The target was the sister chromatid cohesion protein Pds5 from cork oak, Quercus suber, possibly just one domain of it. The site was a mostly helical surface and its neighbouring loops, and the design was a 72-residue minibinder.

Target sequence: MTSFDKELEKQLKETGNRLLNPPSSIDDLFILLDEIKNLLTYVEQAPSKLMRDALLPLVKALITNKLLRNAEMDMKISVVSCITEITRITAPDTPYKDEQMKEIFQLIVAAFETLSNLATHSYTKVVSILDTVTKVKLP

Starting binder: MSRREEAEELLEKAHRAIIELRRRYDDNPGYWAEADLPDDDDDADRREVRDIIKKALSFLFWIYWWFVVRPD

Predicted complex (target, then binder):
């Protein structure tokens, strides 16, 4: 395990713990989710057990009602951007139950539907979600 | 609702979104006002839309795999 991997595991665990008690400021929450998305992009599919354990706080936090079912579509897109990375990392397995995965796919479809509206604030994030999907290796 | 029916519903919604995205970019003269951009290259907007559609096809496959192909 490299020193980069050790630092990545630390940062993922720390940001996951912060997300379990999310900042009350909406802007700070977007910043935290952006940081988390960026960190997740460095994790390869089928990670070590240590990396999977480091992700557990994030796995738990991202599907909470406060985040996943937030009324703002831009927040939902930011949350599902992180979840899509987790599903890429764990594919073909998932840490989520079938009901949760169905909701996740429904949100990705809803995010994609916003692309026909050129005024969407989250255009770049929706495209990044689709980029993440292209990287998934399925059996 | 069965897994197959869930897949069909999501695939239909995603497929409609692909059609609308292509239609909007193809039929919007203002968006495609630079259709005569350098003749040797696709303009950046058209290339971007085509790339997005290709990525969306990967998403359609993942939906299908998850609901229909994935073993229990």
């Amino acid at each position: 395990m490299t020193s980069f991997d050790k630092e990545l595991e630390k940062q993922l665990k720390e940001t996951g713990n912060r997300l379990l008690n999310p900042p009350s400021s909406i802007d700070d929450l977007f910043i935290l989710l952006d940081e988390i998305k960026n960190l997740l992009t460095y994790v390869e599919q089928a990670p070590s057990k240590l990396m999977r354990d480091a992700l557990l706080p994030l796995v738990k936090a991202l599907i909470t009602n406060k985040l996943l079912r937030n009324a703002e579509m831009d927040m939902k897109i930011s949350v599902v951007s992180c979840i899509t990375e987790i599903t890429r990392i764990t594919a073909p397995d998932t840490p989520y139950k079938d009901e949760q995965m169905k909701e996740i796919f429904q949100l990705i479809v809803a995010a994609f539907e916003t692309l026909s509206n050129l005024a969407t604030h989250s255009y770049t994030k929706v495209v990044s979600i689709l980029d993440t999907v292209t990287k998934v290796k399925l059996p | 609702m069965s897994r197959r029916e869930e897949a069909e519903e999501l695939l239909e919604k995603a497929h409609r979104a692909i059609i609308e995205l292509r239609r909007r970019y193809d039929d919007n003269p203002g968006y495609w006002a630079e259709a005569d951009l350098p003749d040797d290259d696709d303009d950046a907007d058209r290339r971007e839309v085509r790339d997005i559609i290709k990525k969306a096809l990967s998403f359609l496959f993942w939906i299908y795999w998850w609901f229909v192909v994935r073993p229990d």

The structures and binding effects below all came from prediction, and none was measured. Every change was made in the binder, always on the best design so far.

The first mutant was lysine 13 to glutamate, in helix 1, where the lysine had grazed the target's Val109 and Glu113. Given this change, the model expected weaker binding. The glutamate rested on Val109 but put a negative charge near Glu113, so repulsion was a likely cause.

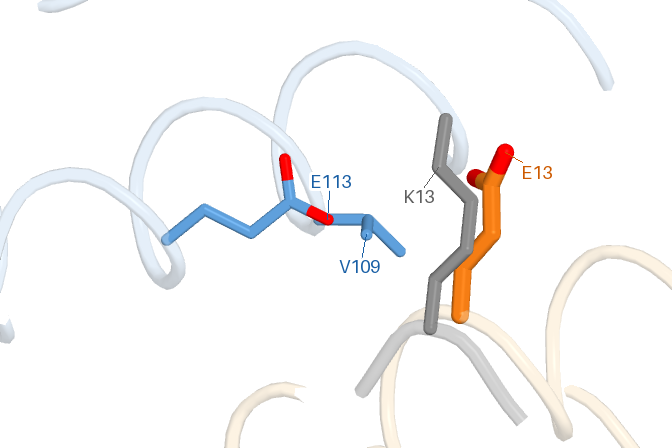
Lysine 13 to glutamate near target Val109 and Glu113, with the old side chain gray, the new one orange and target residues blue. The close-ups each come from a single predicted structure, whose polar contacts are dashed; the text counts only contacts that most of the models share.

Next came tryptophan 65 to glutamate, in helix 3, replacing a ring that lay against the target's Pro92, Leu138 and Pro139. Against the starting design, it lost heavily on predicted affinity. No reliable pose emerged; a charged group was probably a poor cover for those nonpolar loop residues.

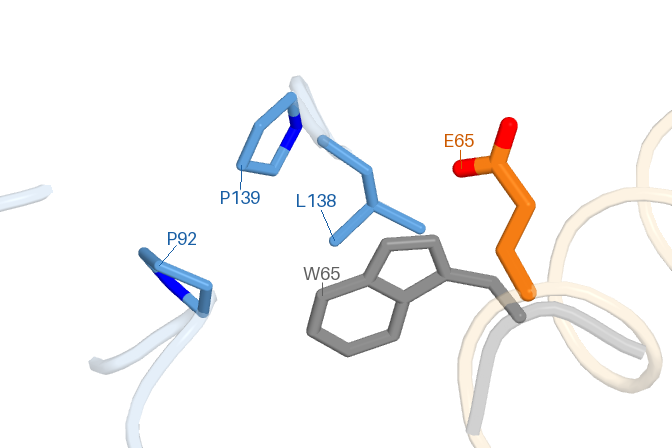
Tryptophan 65 to glutamate beside target Pro92, Leu138 and Pro139.

Phenylalanine 67 to histidine altered a helix 3 contact with the target's Lys102 and Phe105. With histidine, the binder likely ranked far below the start. It kept Phe105 but lost Lys102, suggesting that a smaller, more polar ring covered this spot badly.

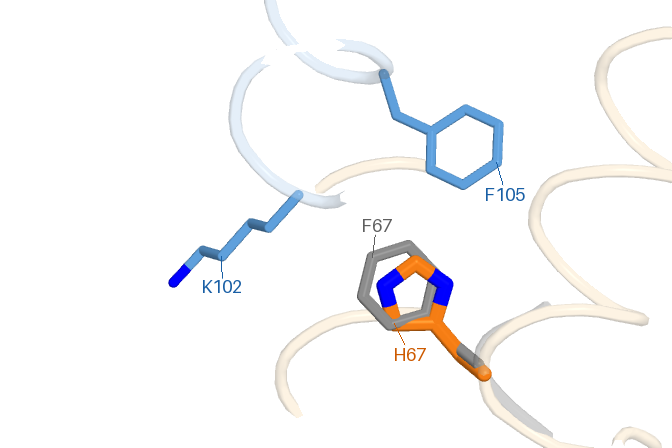
Phenylalanine 67 to histidine beside target Lys102 and Phe105.

Isoleucine 52 to valine trimmed a helix 3 side chain that sat on the target's Val127. The mutant was predicted to bind about as tightly as before and was not kept. Valine only brushed Val127 and its neighbours, so that close contact apparently mattered little.

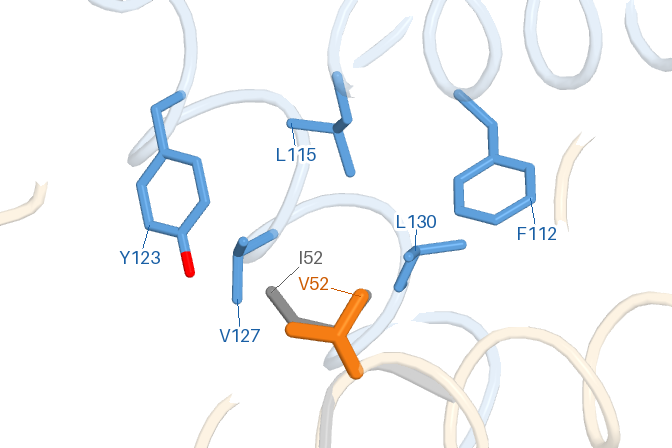
Isoleucine 52 to valine among target Phe112, Leu115, Tyr123, Val127 and Leu130.

Phenylalanine 59 to tryptophan enlarged a helix 3 residue nestled among the target's Phe105, Ile108, Val109 and Val133. Here the model expected much poorer binding. It could not place the binder with confidence, plausibly because the double ring overfilled the pocket.

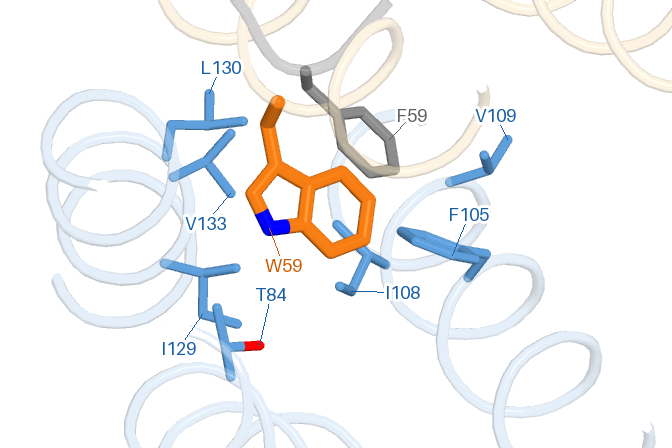
Phenylalanine 59 to tryptophan, laid onto the earlier pose, near target Phe105, Ile108, Val109 and Val133.

The next mutant combined glutamate 6 to asparagine, alanine 17 to methionine and isoleucine 52 to valine. On the target, the glutamate had formed a salt bridge with Lys102, the alanine had met Phe112 and Glu113, and the isoleucine Val127. This combination lost badly on predicted affinity. Asparagine offered a hydrogen bond in place of the bridge, although binder Glu9 now paired with Lys102, and methionine kept alanine's partners. Since the valine had been neutral alone, suspicion fell on the two helix 1 changes.

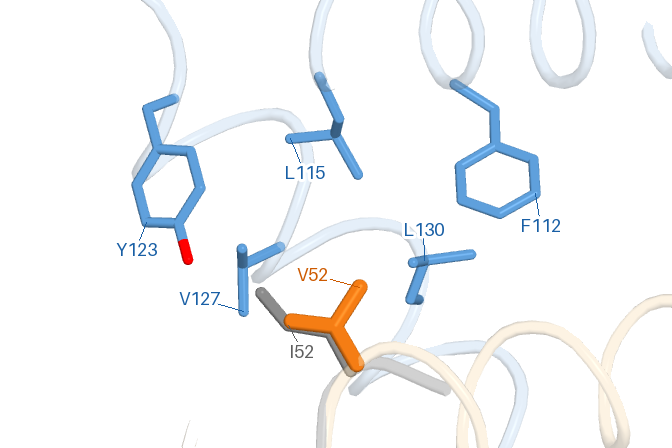
Isoleucine 52 to valine in the combined mutant, near target Phe112, Tyr123 and Val127.

Aspartate 36 to tryptophan changed a helix 2 position with no lasting target contact. With it, the binder likely ranked above the start, and it became the best design so far. The tryptophan made no lasting contact either. Elsewhere, binder Ile63 reached the target's Phe105 while binder Trp65 left Pro92, but the contacts did not really explain the gain.

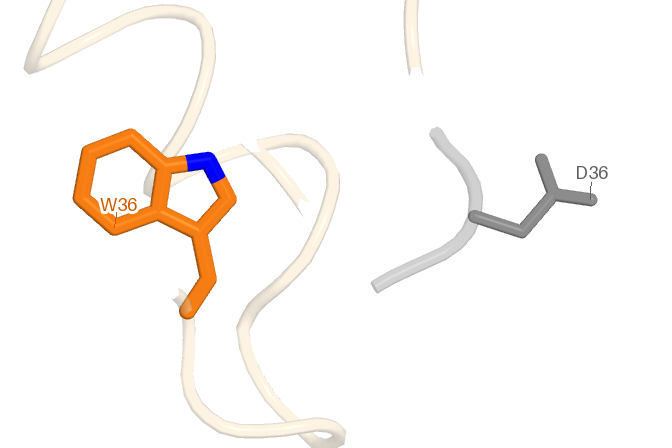
Aspartate 36 to tryptophan, with the old binder laid onto the new pose and no target residue close enough to draw.

Isoleucine 18 to threonine, phenylalanine 59 to leucine and tryptophan 62 to glutamine came together. The isoleucine had touched the target's Phe112, the phenylalanine had filled its pocket, and the tryptophan had spanned Thr87, Phe105, Val133, Val136 and Leu138. Following these changes, the binder was predicted to hold less tightly. Threonine kept Phe112, leucine met Phe105, Ile108 and Phe112, and glutamine lost Thr87 but hydrogen-bonded to the Val133 backbone. Reduced nonpolar burial was a plausible cost, though no single change could be blamed.

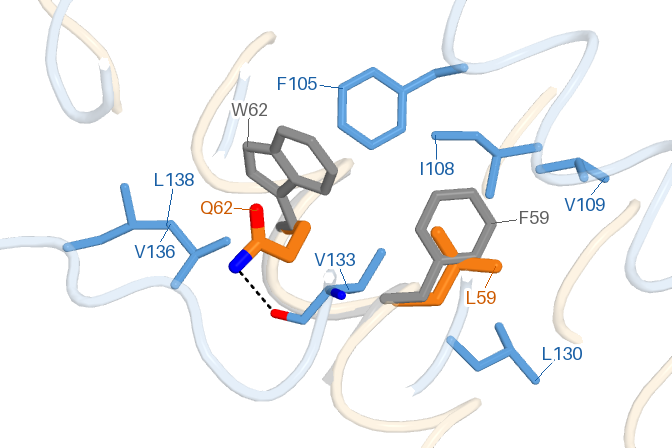
Tryptophan 62 to glutamine and phenylalanine 59 to leucine near target Phe105, Ile108, Val133, Val136 and Leu138.

Isoleucine 18 to tyrosine revisited that helix 1 contact with the target's Phe112. The model expected diminished binding. Tyrosine still lay on Phe112, so the contacts gave no clear reason; perhaps a compact aliphatic group fitted better.

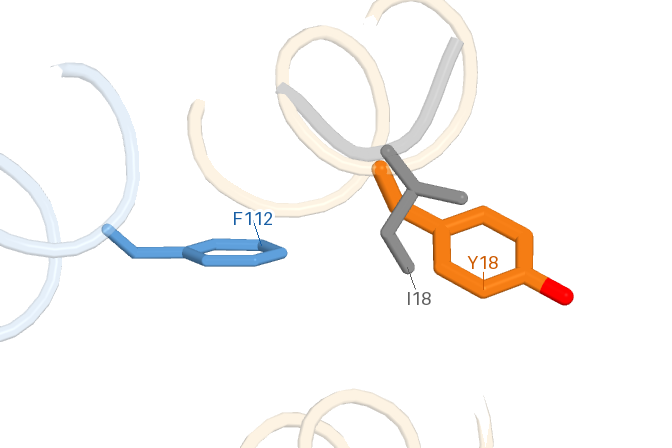
Isoleucine 18 to tyrosine beside target Phe112.

Leucine 10 to valine, at a helix 1 contact with the target's Gln106, was paired with phenylalanine 59 to tyrosine in the pocket by Ile108. Against the best design so far, the pair lost heavily on predicted affinity. There was no dependable pose. A buried hydroxyl or the shorter, less helix-friendly valine could each have been responsible.

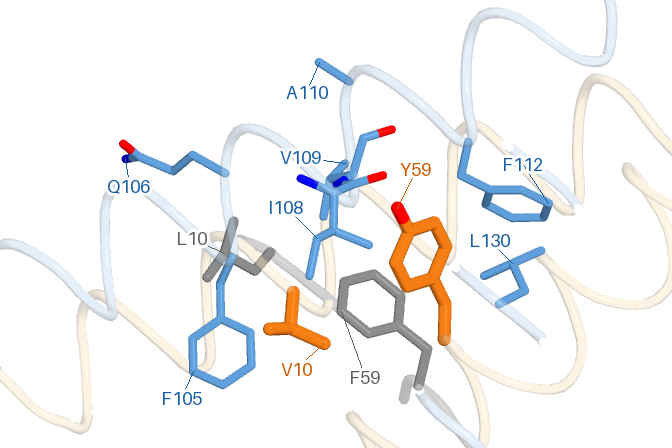
Phenylalanine 59 to tyrosine and leucine 10 to valine, laid onto the earlier pose, near target Phe105, Gln106, Ile108 and Val109.

Another mutant carried glutamate 6 to lysine, arginine 24 to aspartate and phenylalanine 61 to glutamine. The old residues had respectively bridged to the target's Lys102, hydrogen-bonded to the Ser116 backbone and leaned on Leu138. With these changes, the binder likely ranked far below the best design so far. The salt bridge vanished, aspartate made no stable contact, and glutamine hardly reached Leu138. All three losses may have contributed.

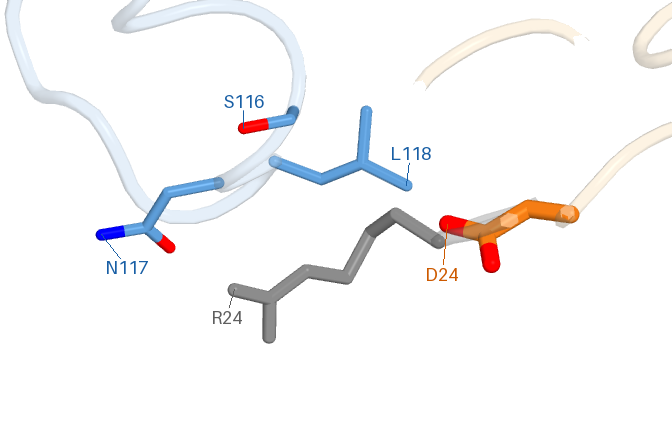
Arginine 24 to aspartate near target Ser116, Asn117 and Leu118.

Then came tryptophan 32 to leucine in helix 2, phenylalanine 59 to leucine, and aspartate 72 to asparagine at the C-terminus. Only the phenylalanine had held steady contacts, in the target's Phe105, Ile108, Val109 and Val133 pocket. This binder was predicted to bind more tightly, and all three changes were carried forward. Leu59 sat on Ile108 and Val133, Leu32 grazed the target's Tyr123, and Asn72 stayed clear. Binder Leu21 also gained a backbone hydrogen bond to the target's Ser116. The binder may have seated better, but the credit could not be divided.

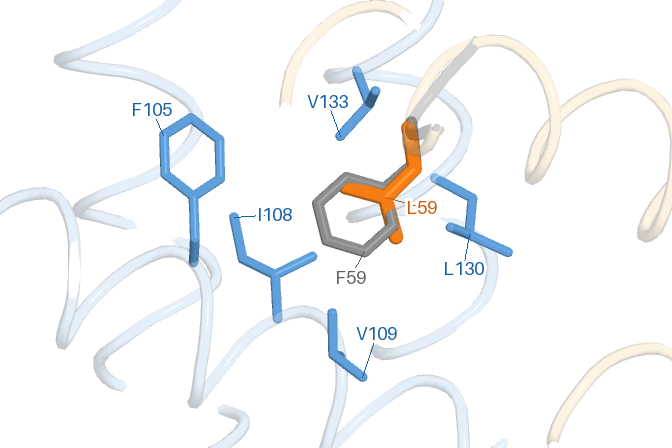
Phenylalanine 59 to leucine among target Phe105, Ile108, Val109, Leu130 and Val133.

Alanine 14 to leucine and arginine 24 to threonine both lay in helix 1, where the alanine had touched the target's Val109 and the arginine had bonded to the Ser116 backbone. Given this pair, the model expected improved binding, making it the best design so far. Leucine reached both Val109 and Phe112. Threonine gave up the hydrogen bond but rested on Ser116 and Leu118, while binder Tyr25 met Leu118 and bonded to the target's Leu115 backbone. Fuller packing along the helix probably helped, though neither change was tested alone.

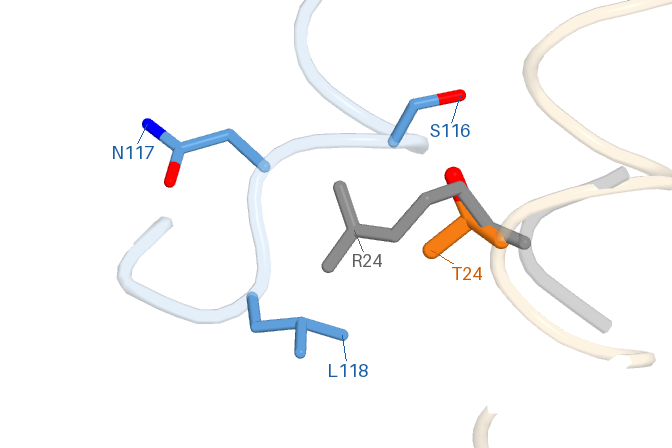
Arginine 24 to threonine near target Ser116, Asn117 and Leu118.

Glutamate 48 to tyrosine replaced a helix 3 residue that hydrogen-bonded to the target's Tyr123. Against the best design so far, it lost on predicted affinity. The ring still touched Tyr123 but the bond was gone, a likely cost, and binder Trp36 lost a contact it had by then acquired with the target's His121.

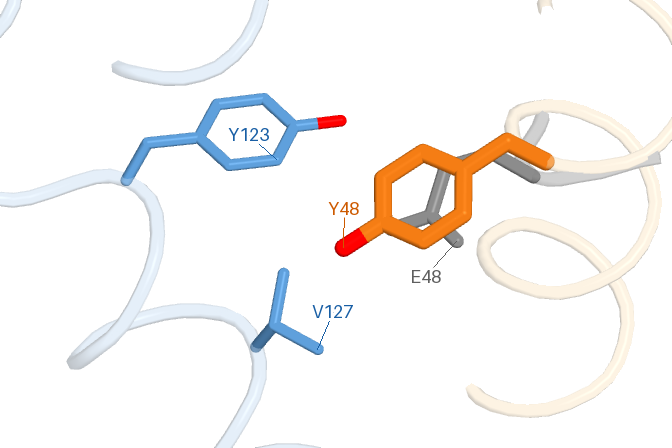
Glutamate 48 to tyrosine beside target Tyr123 and Val127.

Arginine 3 to lysine, leucine 10 to valine and tryptophan 66 to threonine were tried together. The arginine had no regular partner, the leucine lay on the target's Phe105, Gln106 and Val109, and the tryptophan covered Thr94, Met101 and Phe105. This binder likely ranked far below the best design so far. No convincing pose was found, possibly because two substantial nonpolar contacts shrank at once.

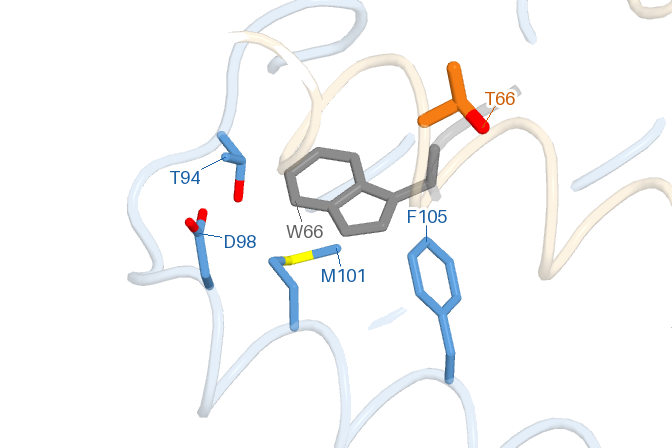
Tryptophan 66 to threonine near target Thr94, Asp98, Met101 and Phe105.

Leucine 10 to methionine came with phenylalanine 61 to serine and tryptophan 65 to histidine. The leucine had met the target's Phe105, Gln106 and Val109, both rings had touched Leu138, and the tryptophan also Pro92 and Pro139. Following these changes, the binder was predicted to bind less tightly. Methionine kept leucine's partners, but serine scarcely reached Leu138 and histidine lost both prolines, pointing to thinner coverage of the loops.

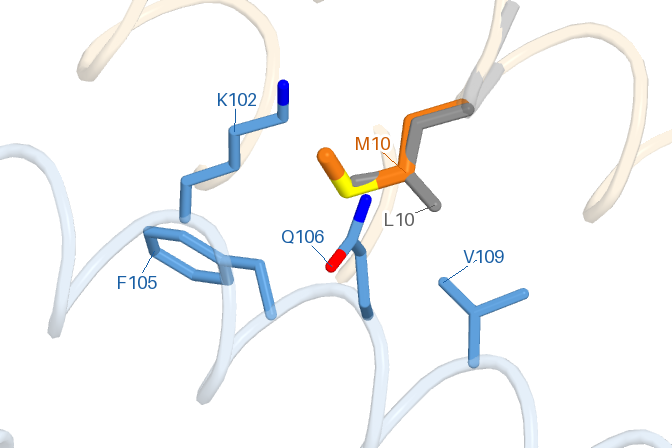
Leucine 10 to methionine near target Lys102, Phe105, Gln106 and Val109.

The best design overall was the one that added Leu14 and Thr24, on top of Leu32, Trp36, Leu59 and Asn72. It had a confidently modelled interface and was predicted to bind far better than the start.

Final binder: MSRREEAEELLEKLHRAIIELRRTYDDNPGYLAEAWLPDDDDDADRREVRDIIKKALSLLFWIYWWFVVRPN

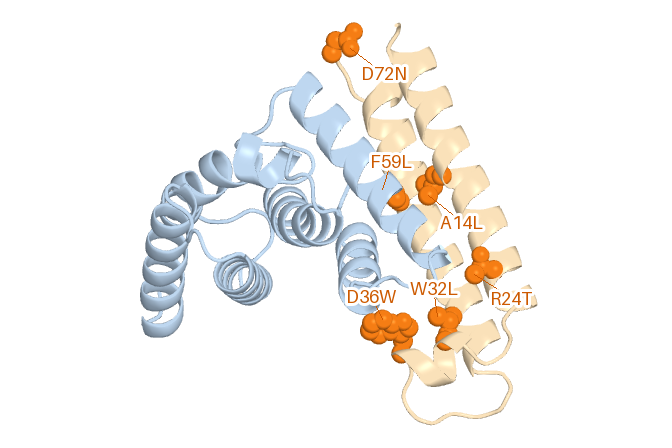
The final complex, with the target pale blue, the binder pale orange and side chains that differ from the start as orange spheres.

Overall, the predictions favored nonpolar coverage of the target's Phe105, Ile108, Val109, Phe112 and Val133, supplied by binder leucines at 10, 14 and 59, Ile18 and Trp62. They also favored large aromatics at binder positions 61, 65, 66 and 67, over the target's Leu138, Pro92, Met101 and Phe105. Around that core, the preferred design kept Glu6 against the target's Lys102 and Glu48 against Tyr123, with Thr24 and Tyr25 by Leu118. Its Lys55 and Arg70 paired with the target's Asp131 and Asp98, though neither was varied, and position 52 accepted isoleucine or valine.

The predictions argued against negative charge near the target's Glu113, tyrosine at binder position 18 or 48, anything larger than phenylalanine at 59, and small or polar replacements for the aromatics at the end of helix 3. Valine at 10 also looked risky, although it was only ever tried alongside other changes.